Nanobody variants against Salmonella enterica exodeoxyribonuclease VIII

A phenylalanine on a helix marks this site on exodeoxyribonuclease VIII from Salmonella enterica, sharing the surface with isoleucines, a proline and several glutamates. The binder is a nanobody of 119 residues. All structures and binding outcomes here come from computation, not measurement.

Target sequence: MDTEKTKSLDTGTAFHCRVLEPEEFSKRFIIAPEFNRRTSAGKEEEKTFLEECARTGITVLTAEEGRKIEFMYQSVMALTECIAGEVDQ

Starting nanobody: QVQLQESGGGLVQAGGSLRLSCAASERLSSINYMGWYRQAPGKEREFVATIYDNGRTTYADSVKGRFTISRDNAKNTVYLQMNSLKPEDTAVYYCAAQVVSPDRYGLYWGQGTQVTVSS

Predicted starting complex, target first:
Amino acid sequence: MDTEKTKSLDTGTAFHCRVLEPEEFSKRFIIAPEFNRRTSAGKEEEKTFLEECARTGITVLTAEEGRKIEFMYQSVMALTECIAGEVDQ
Amino acid sequence: QVQLQESGGGLVQAGGSLRLSCAASERLSSINYMGWYRQAPGKEREFVATIYDNGRTTYADSVKGRFTISRDNAKNTVYLQMNSLKPEDTAVYYCAAQVVSPDRYGLYWGQGTQVTVSS
Repeated sequence: MDTEKTKSLDTGTAFHCRVLEPEEFSKRFIIAPEFNRRTSAGKEEEKTFLEECARTGITVLTAEEGRKIEFMYQSVMALTECIAGEVDQ
Repeated sequence: QVQLQESGGGLVQAGGSLRLSCAASERLSSINYMGWYRQAPGKEREFVATIYDNGRTTYADSVKGRFTISRDNAKNTVYLQMNSLKPEDTAVYYCAAQVVSPDRYGLYWGQGTQVTVSS
């Protein structure tokens, strides 16, 4: 599945959902592993992952997109917790 | 630093069962996914099974129907139940976890546990 072309996802939409509706985020989105496409095993892992996601209709975020969303989310949460600076959730 | 400790490996006859455990030093709520991989001598590491934060699981075709991945959040532990074992399942089994806490973000690996299936 080509999530970057046929199922384009606005990172802002995913981030917005992550912040405002965290239970809904986990139902609608999944962060892909970084697959090693240089190996047949890594290609199998990617294929199996994408087939399961397509079967259930969940929106796939790349590992890079997931990293960006989590960084932005923790920055917002750090502002709301301001004093401790804890980011471990 | 995130640490993963595998256990449960050993020697078993073909047709037998083993349950592998992977205990994480990080609460599972900070982990996007955990999975099991295996590597036999002289072969590439191969994917076995993964469980995601939302409860979804994936399996390599070679283990579907025989292996089950699960987790126990109270114990910060992920399990791999391996049934109907075959000699081809012989390998070192590694646990991996993607931590999503910004200060420790990344992929972490355990040291591995040996599984040997004899005929």

Numbering runs sequentially along each chain and follows no antibody scheme. Residues belong to the binder unless assigned to the target, and CDR1, CDR2 and CDR3 are the binder's variable loops. Each candidate is made from the running best and compared with it, beginning with the starting nanobody.

1. Could methionine in place of Arg56 give the binder a tighter predicted hold? This CDR2 arginine hydrogen-bonds to target Thr56 and lies against target Thr56 and Ile58. Yes, the modelled hold is far tighter, and this candidate becomes the running best. Methionine settles against target Ile30, Phe49, Glu52 and Cys53, a largely nonpolar patch that probably suits an uncharged side chain. Elsewhere, framework Phe47 gains contact with target Ala41, Glu44 and Thr48, while Tyr105 loses its hydrogen bond to the backbone of target Arg67.

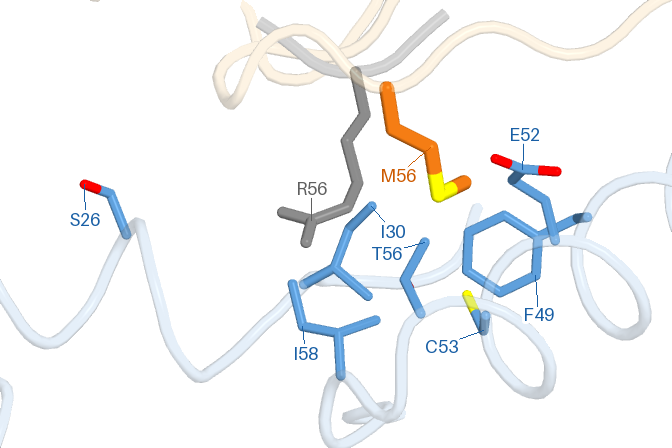
Methionine (orange) in place of Arg56 (gray), with target residues including Ile30, Phe49, Glu52 and Cys53 in blue. These views use one predicted model apiece and draw its polar contacts as dashes; the text follows the consensus of the predictions, so the two can differ.

2. What does serine in place of Asn54 do to predicted affinity? In the running best, this CDR2 asparagine only grazes target Ser26, Ile30 and Ile58. Computed affinity holds steady, and the change is not kept. Serine grazes the same residues, so one small, neutral polar group seems to serve as well as another.

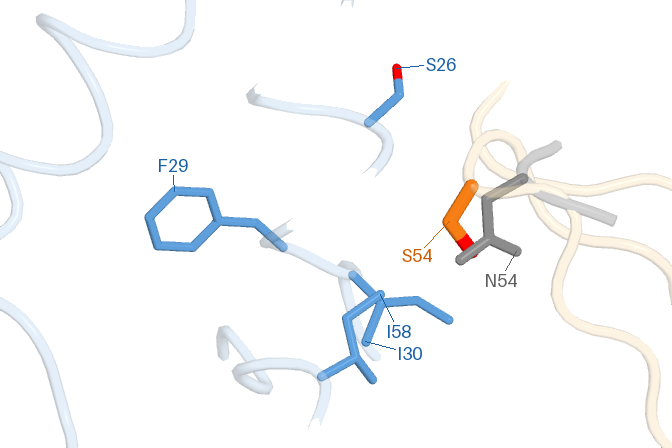
Serine in place of Asn54, near target Ser26, Phe29, Ile30 and Ile58.

3. How is binding expected to respond to aspartate in place of Asn54, asparagine in place of Gln98 and glutamate in place of Tyr105? Asn54 skims target Ser26, Ile30 and Ile58; in CDR3, Gln98 brushes target Pro33 and Glu34, and Tyr105 rests on target Arg67. Predicted binding is reduced, so the running best stands. Glu105 keeps the packing and adds a salt bridge to target Arg67, but Asp54 remains peripheral, Asn98 has no stable contact, and Phe47 loses target Thr48. Extra negative charge may be unwelcome on this glutamate-rich surface, though the three effects cannot be separated.

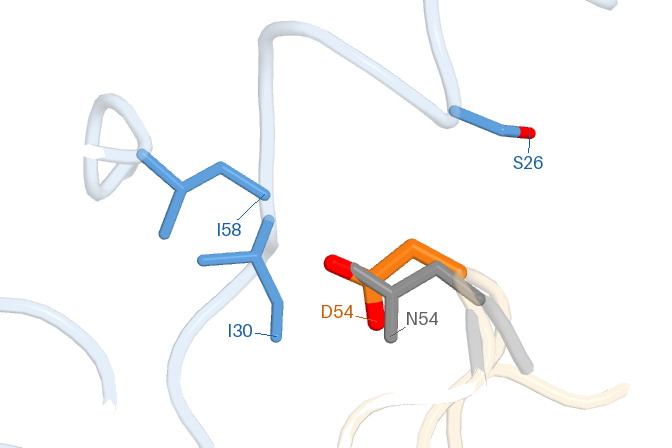
Aspartate in place of Asn54, near target Ser26, Ile30 and Ile58.

4. Does a candidate with isoleucine in place of Tyr33 and valine in place of Tyr105 show enhanced predicted affinity? Tyr33, in CDR1, leans on target Pro33, and Tyr105 on target Arg67. No, modelled affinity is comparable, and neither change is retained. Isoleucine still meets the target proline, while valine finds no lasting partner. Neither aromatic ring appears essential.

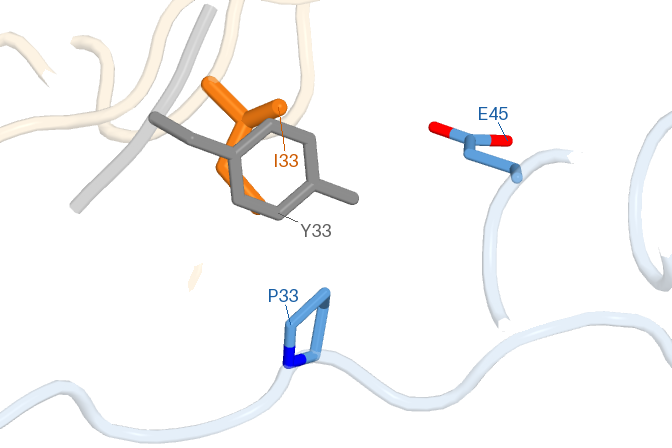
Isoleucine in place of Tyr33, with target Pro33 and Glu45.

5. Could serine in place of Asn32 tighten the modelled hold? This CDR1 asparagine hydrogen-bonds to the backbone of target Ile31. No, the predicted hold stays similar, and Asn32 remains. The shorter serine makes no consistent contact, which suggests that the bond adds little, perhaps because water can satisfy the same groups.

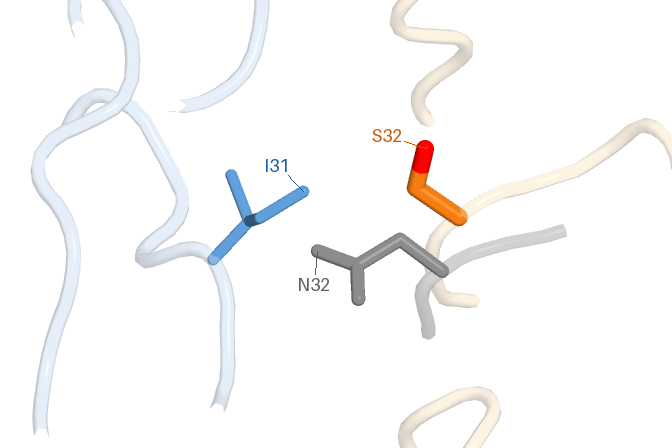
Serine in place of Asn32, with target Ile31.

6. What do arginine in place of Tyr52 and valine in place of Tyr105 do to computed affinity? Tyr52, in CDR2, sits against target Ile30, Pro33 and Phe49, and Tyr105 against target Arg67. They lower predicted affinity sharply and are dropped. The model yields no reliable bound arrangement from which to read new contacts. Since Val105 is tolerated in candidate 4, the likelier cause is a charge replacing an aromatic ring among nonpolar neighbours.

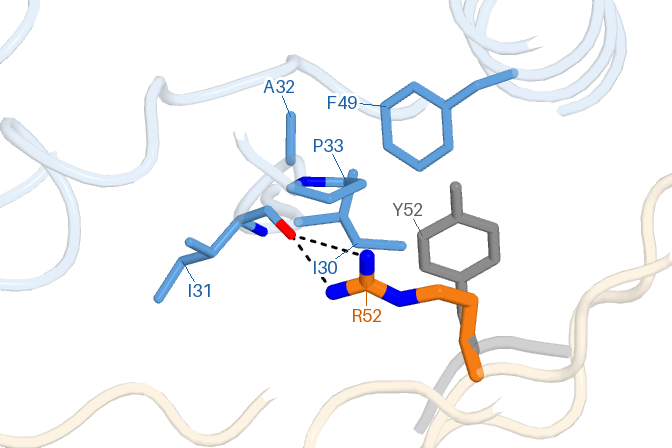
Arginine in place of Tyr52, with target Ile30, Ile31, Ala32, Pro33 and Phe49.

7. What is the predicted consequence of alanine in place of Thr58? This CDR2 threonine touches target Thr48. Modelled binding is reduced, and threonine stays. Alanine touches the same residue, so the contacts do not explain the loss; the smaller side chain may simply fill the space less well.

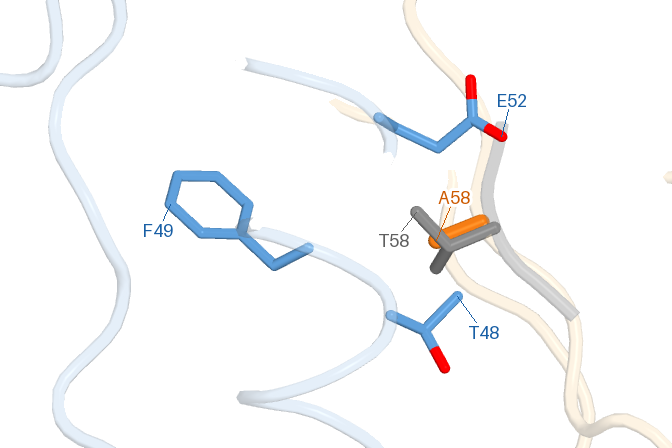
Alanine in place of Thr58, with target Thr48, Phe49 and Glu52.

8. Is predicted affinity enhanced by aspartate in place of Asn32 and leucine in place of Tyr52? Asn32 bonds to the backbone of target Ile31, and Tyr52 covers target Ile30, Pro33 and Phe49. No, computed affinity is greatly diminished, and the running best is unchanged. The binder cannot be placed with confidence. Leucine may be a poor substitute for a broad, flat ring despite being nonpolar, although the new charge at position 32 could also contribute.

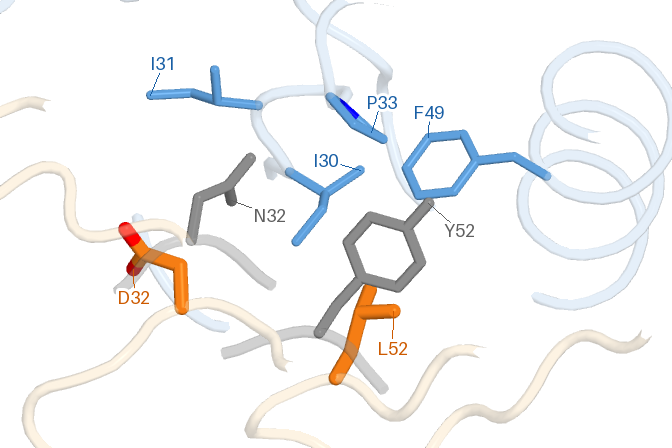
Leucine in place of Tyr52 and aspartate in place of Asn32, with target Ile30, Ile31, Pro33 and Phe49.

9. Could valine in place of Thr50 give a tighter computed hold? This CDR2 threonine only just reaches target Glu45. No, the modelled hold is much the same, and the change is set aside. Valine, similar in shape, makes the same faint contact. Phe47 loses target Ala41 and framework Asp61 loses a salt bridge to target Lys47, apparently at little cost.

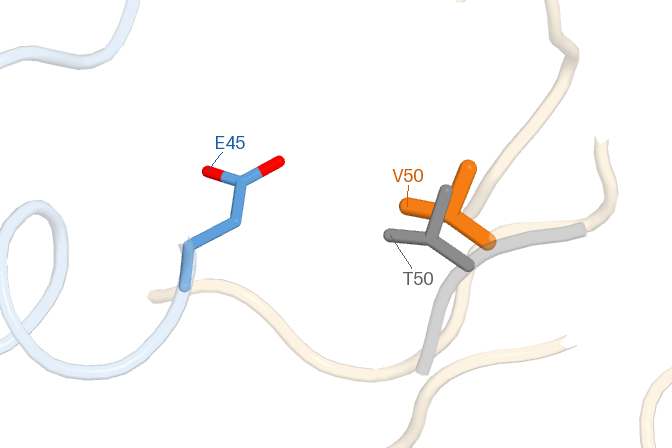
Valine in place of Thr50, near target Glu45.

10. What does glutamine in place of Thr57 do to expected affinity? This CDR2 threonine has only glancing contact with target Glu52. Nothing meaningful happens in the prediction, so Thr57 stays. Glutamine is just as marginal, probably because this side chain lies outside the main interface.

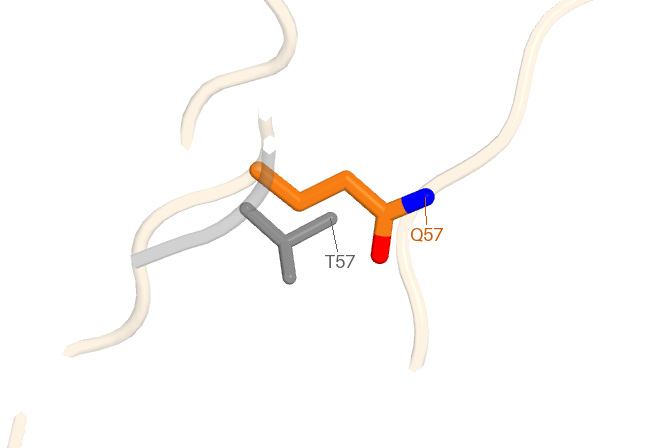
Glutamine in place of Thr57, with no target residue close enough to draw.

11. How does modelled binding respond to arginine in place of Tyr52, serine in place of Asp53 and methionine in place of Tyr59? Within CDR2, Tyr52 presses on target Ile30, Pro33 and Phe49, while Asp53 brushes target Ser26 and Tyr59 brushes target Thr48. Predicted binding is severely reduced, and nothing is carried forward. No trustworthy complex emerges. Arg52, shared with candidate 6, is the main suspect because the other two positions have so little contact to lose.

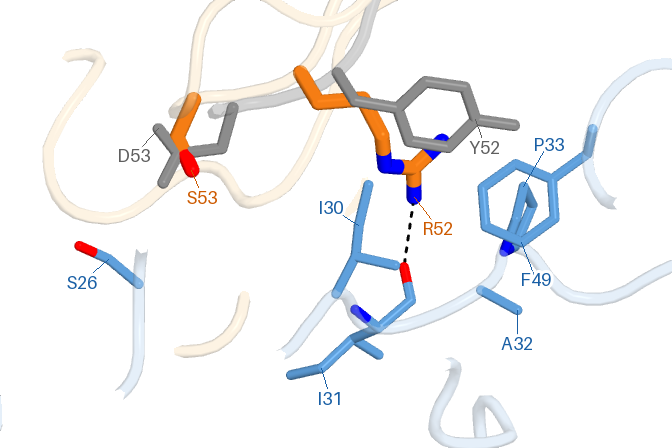
Arginine in place of Tyr52 and serine in place of Asp53, with target residues including Ser26, Ile30, Pro33 and Phe49.

12. Do methionine in place of Tyr33, leucine in place of Tyr52 and asparagine in place of Thr58 enhance predicted affinity? Both tyrosines touch target Pro33, Tyr52 also meets target Ile30 and Phe49, and Thr58 meets target Thr48. No, modelled affinity is much diminished, and the running best stands. The binder's position is too uncertain to assign contacts. Losing the Tyr52 ring again seems the likeliest cause, though candidate 7 shows that position 58 is sensitive too.

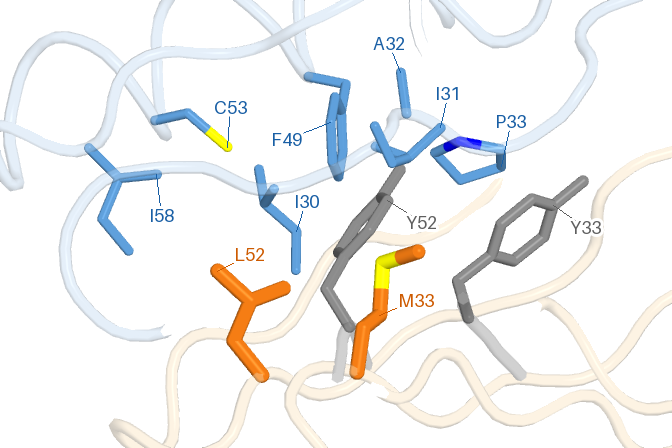
Leucine in place of Tyr52 and methionine in place of Tyr33, with target residues including Ile30, Pro33 and Phe49.

13. Could tryptophan in place of Met56, tyrosine in place of Thr57 and serine in place of Tyr59 tighten the predicted hold? Met56 nestles against target Ile30, Phe49, Glu52 and Cys53; the other two graze target Glu52 and Thr48, respectively. No, the computed hold is far looser, and all three are dropped. Tryptophan trades target Phe49 for target Thr56 and Ile58, Tyr57 has no regular partner, and Ser59 stays marginal. Phe47 loses target Thr48, and Asp61 its salt bridge to target Lys47. The bulky tryptophan may disturb the fit.

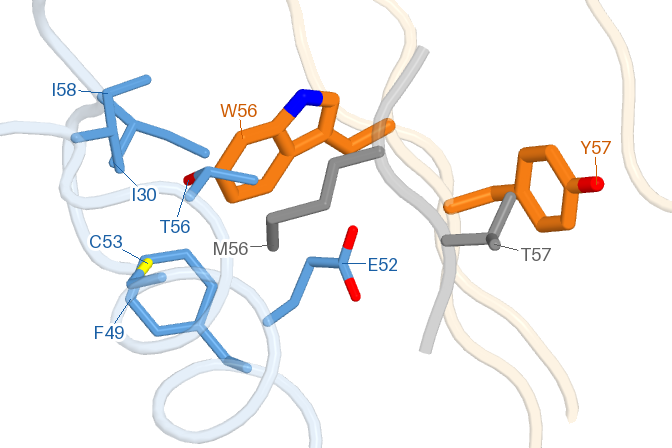
Tryptophan in place of Met56 and tyrosine in place of Thr57, with target residues including Ile30, Phe49, Glu52 and Cys53.

14. What do arginine in place of Tyr33 and arginine in place of Met56 do to modelled affinity? Tyr33 contacts target Pro33, and Met56 the patch around target Ile30 and Cys53. They lower predicted affinity and are not kept. Arg33 lies against target Pro33 and Phe35, hydrogen-bonds to the backbone of target Glu34 and forms a salt bridge with target Glu45. Arg56 touches target Glu52, Thr56 and Ile58 but approaches the like charge of target Arg55. Given candidate 1, position 56 probably accounts for the loss.

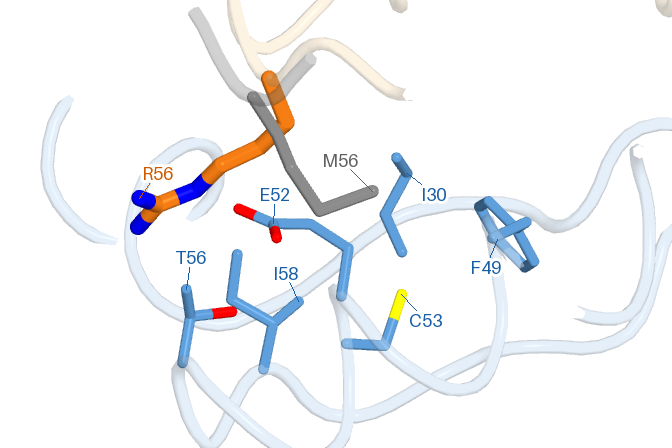
Arginine in place of Met56, with target residues including Ile30, Glu52, Thr56 and Ile58.

15. What follows for predicted binding from leucine in place of Tyr52, aspartate in place of Asn54 and leucine in place of Tyr105? Tyr52 rests on target Ile30, Pro33 and Phe49, Asn54 skims target Ser26, Ile30 and Ile58, and Tyr105 meets target Arg67. Computed binding is greatly reduced, leaving the running best as it is. There is no dependable model of the new contacts. The result fits a need for tyrosine at position 52, but Asp54 may share the blame.

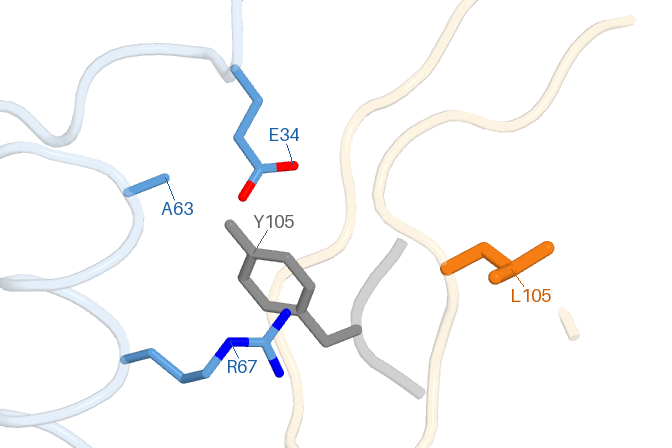
Leucine in place of Tyr105, overlaid on the earlier design's pose, with target Glu34, Ala63 and Arg67.

16. Does tryptophan in place of Met56, on its own, enhance computed affinity? The methionine contacts target Ile30, Phe49, Glu52 and Cys53. No, predicted affinity is greatly diminished, and methionine stays. Tryptophan reaches target Ile30, Glu52, Cys53, Thr56 and Ile58, so it has no shortage of partners. Its double ring may be too large to sit comfortably, which could be enough to explain candidate 13.

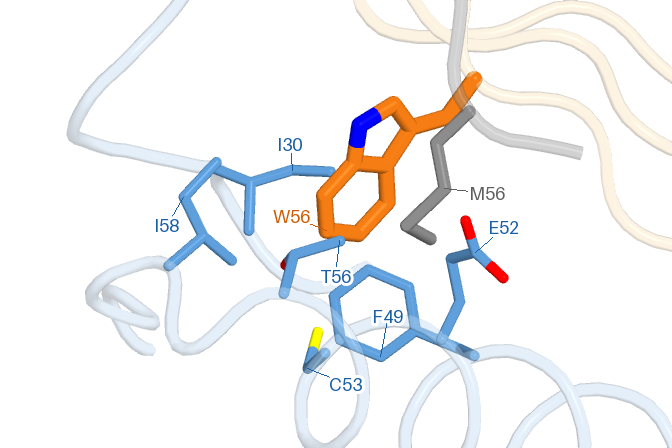
Tryptophan in place of Met56, with target Ile30, Phe49, Glu52, Cys53, Thr56 and Ile58.

17. Could serine in place of Tyr105 and arginine in place of Leu107 tighten the expected hold? In CDR3, Tyr105 lies against target Arg67, while Leu107 has no settled contact. Yes, the predicted hold is tighter, and both changes enter the running best. Ser105 hydrogen-bonds to target Arg67, and Arg107 forms a salt bridge with target Glu45. Val100 gains packing against target Ile31, Gly66 and Arg67, while framework Tyr37 loses its packing against target Glu45. Charge pairing and a closer-fitting loop may both help, but neither change is tested alone.

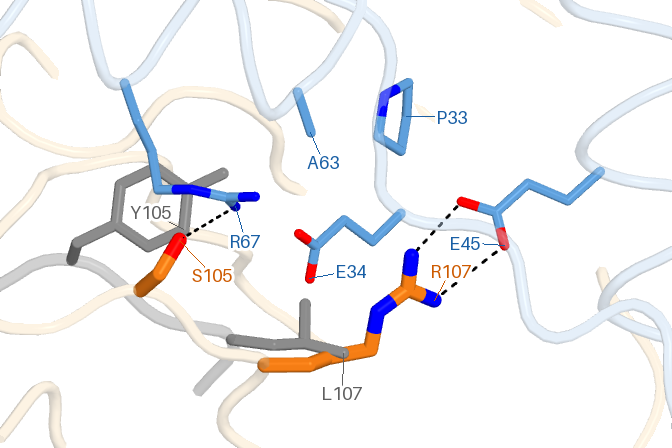
Serine in place of Tyr105 and arginine in place of Leu107, with target residues including Glu45 and Arg67.

18. What do serine in place of Tyr33, phenylalanine in place of Met56 and serine in place of Gln98 do to predicted affinity? Tyr33 now lies along target Ile31, Ala32 and Pro33, hydrogen-bonding to the backbone of the first. Met56 touches target Ile30, Phe49, Glu52 and Cys53, and Gln98 touches target Pro33. Together the changes raise modelled affinity, making a new running best. Phe56 meets target Ile30, Glu52, Cys53, Thr56 and Ile58, both serines merely brush the target, and Asn54 loses its packing against target Ser26. Phenylalanine has the same partners as tryptophan, so contacts alone do not explain the gain. A single ring may fit better, or the serines may relieve crowding.

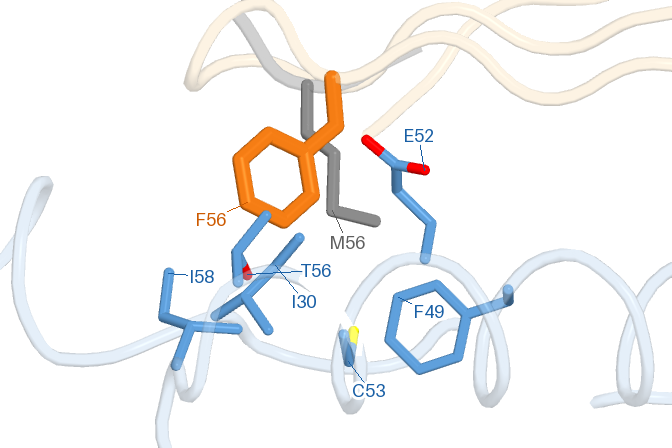
Phenylalanine in place of Met56, with target Ile30, Phe49, Glu52, Cys53, Thr56 and Ile58.

19. What is the modelled consequence of aspartate in place of Asn54? The asparagine now rests against target Ile30. Predicted binding is sharply reduced, and Asn54 stays. No credible bound arrangement remains to inspect. Because the two side chains are nearly the same shape, the likely cause is a negative charge beside a nonpolar surface, which may also contribute in candidates 3 and 15.

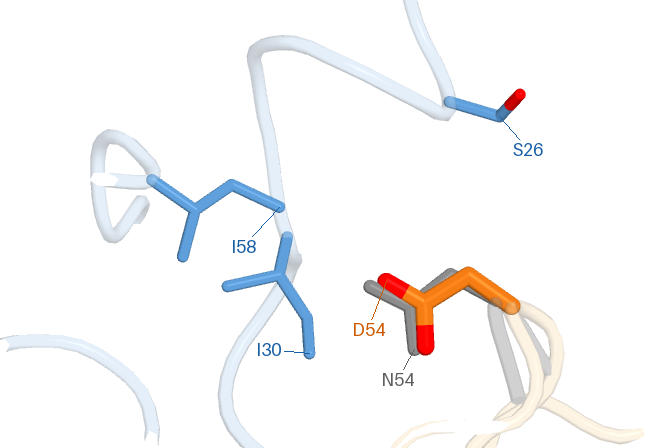
Aspartate in place of Asn54, overlaid on the earlier design's pose, with target Ser26, Ile30 and Ile58.

The best design overall is candidate 18, predicted to bind far better than the start and with a confidently modelled interface. It differs from the start by carrying Ser33, Phe56, Ser98, Ser105 and Arg107.

Final nanobody: QVQLQESGGGLVQAGGSLRLSCAASERLSSINSMGWYRQAPGKEREFVATIYDNGFTTYADSVKGRFTISRDNAKNTVYLQMNSLKPEDTAVYYCAASVVSPDRSGRYWGQGTQVTVSS

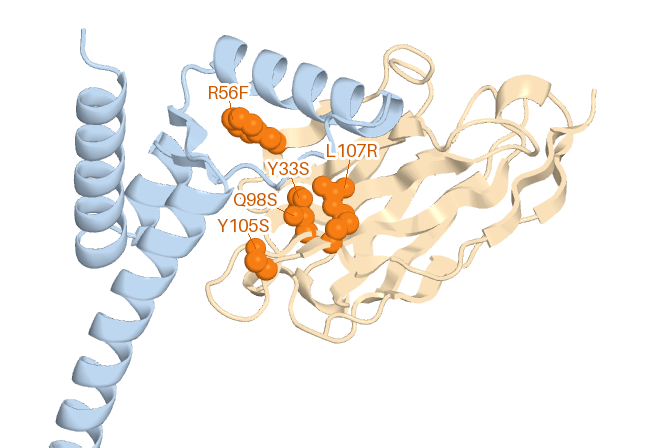
The final complex, with the target pale blue, the binder pale orange and side chains that differ from the start as orange spheres.

The predictions favor a binder whose CDR2 covers the target's nonpolar patch. That means tyrosine at position 52 against target Ile30, Pro33 and Phe49, and a nonpolar side chain smaller than tryptophan at 56: methionine, or phenylalanine as tested alongside Ser33 and Ser98. Position 54 suits a small, neutral polar residue, and position 58 does better with threonine than alanine.

Around this core, framework Phe47 lies along the target helix from Ala41 to Thr48, Val100 meets target Ile31, Ala63, Gly66 and Arg67, and Pro102 meets target Glu70, Phe71 and Gln74. Tyr37 hydrogen-bonds to target Glu45. These four are never varied, so their value is inferred from contacts. The predictions also favor serine at 105 together with arginine at 107, which pairs with target Glu45. Positions 32, 33, 50 and 57 accept some neutral replacements.

The changes to avoid, on these predictions, are arginine or tryptophan at 56, aspartate at 54, and arginine or leucine at 52, although position 52 is only ever changed in combination. An added salt bridge is no guarantee of better predicted binding when other changes put charge beside the nonpolar patch.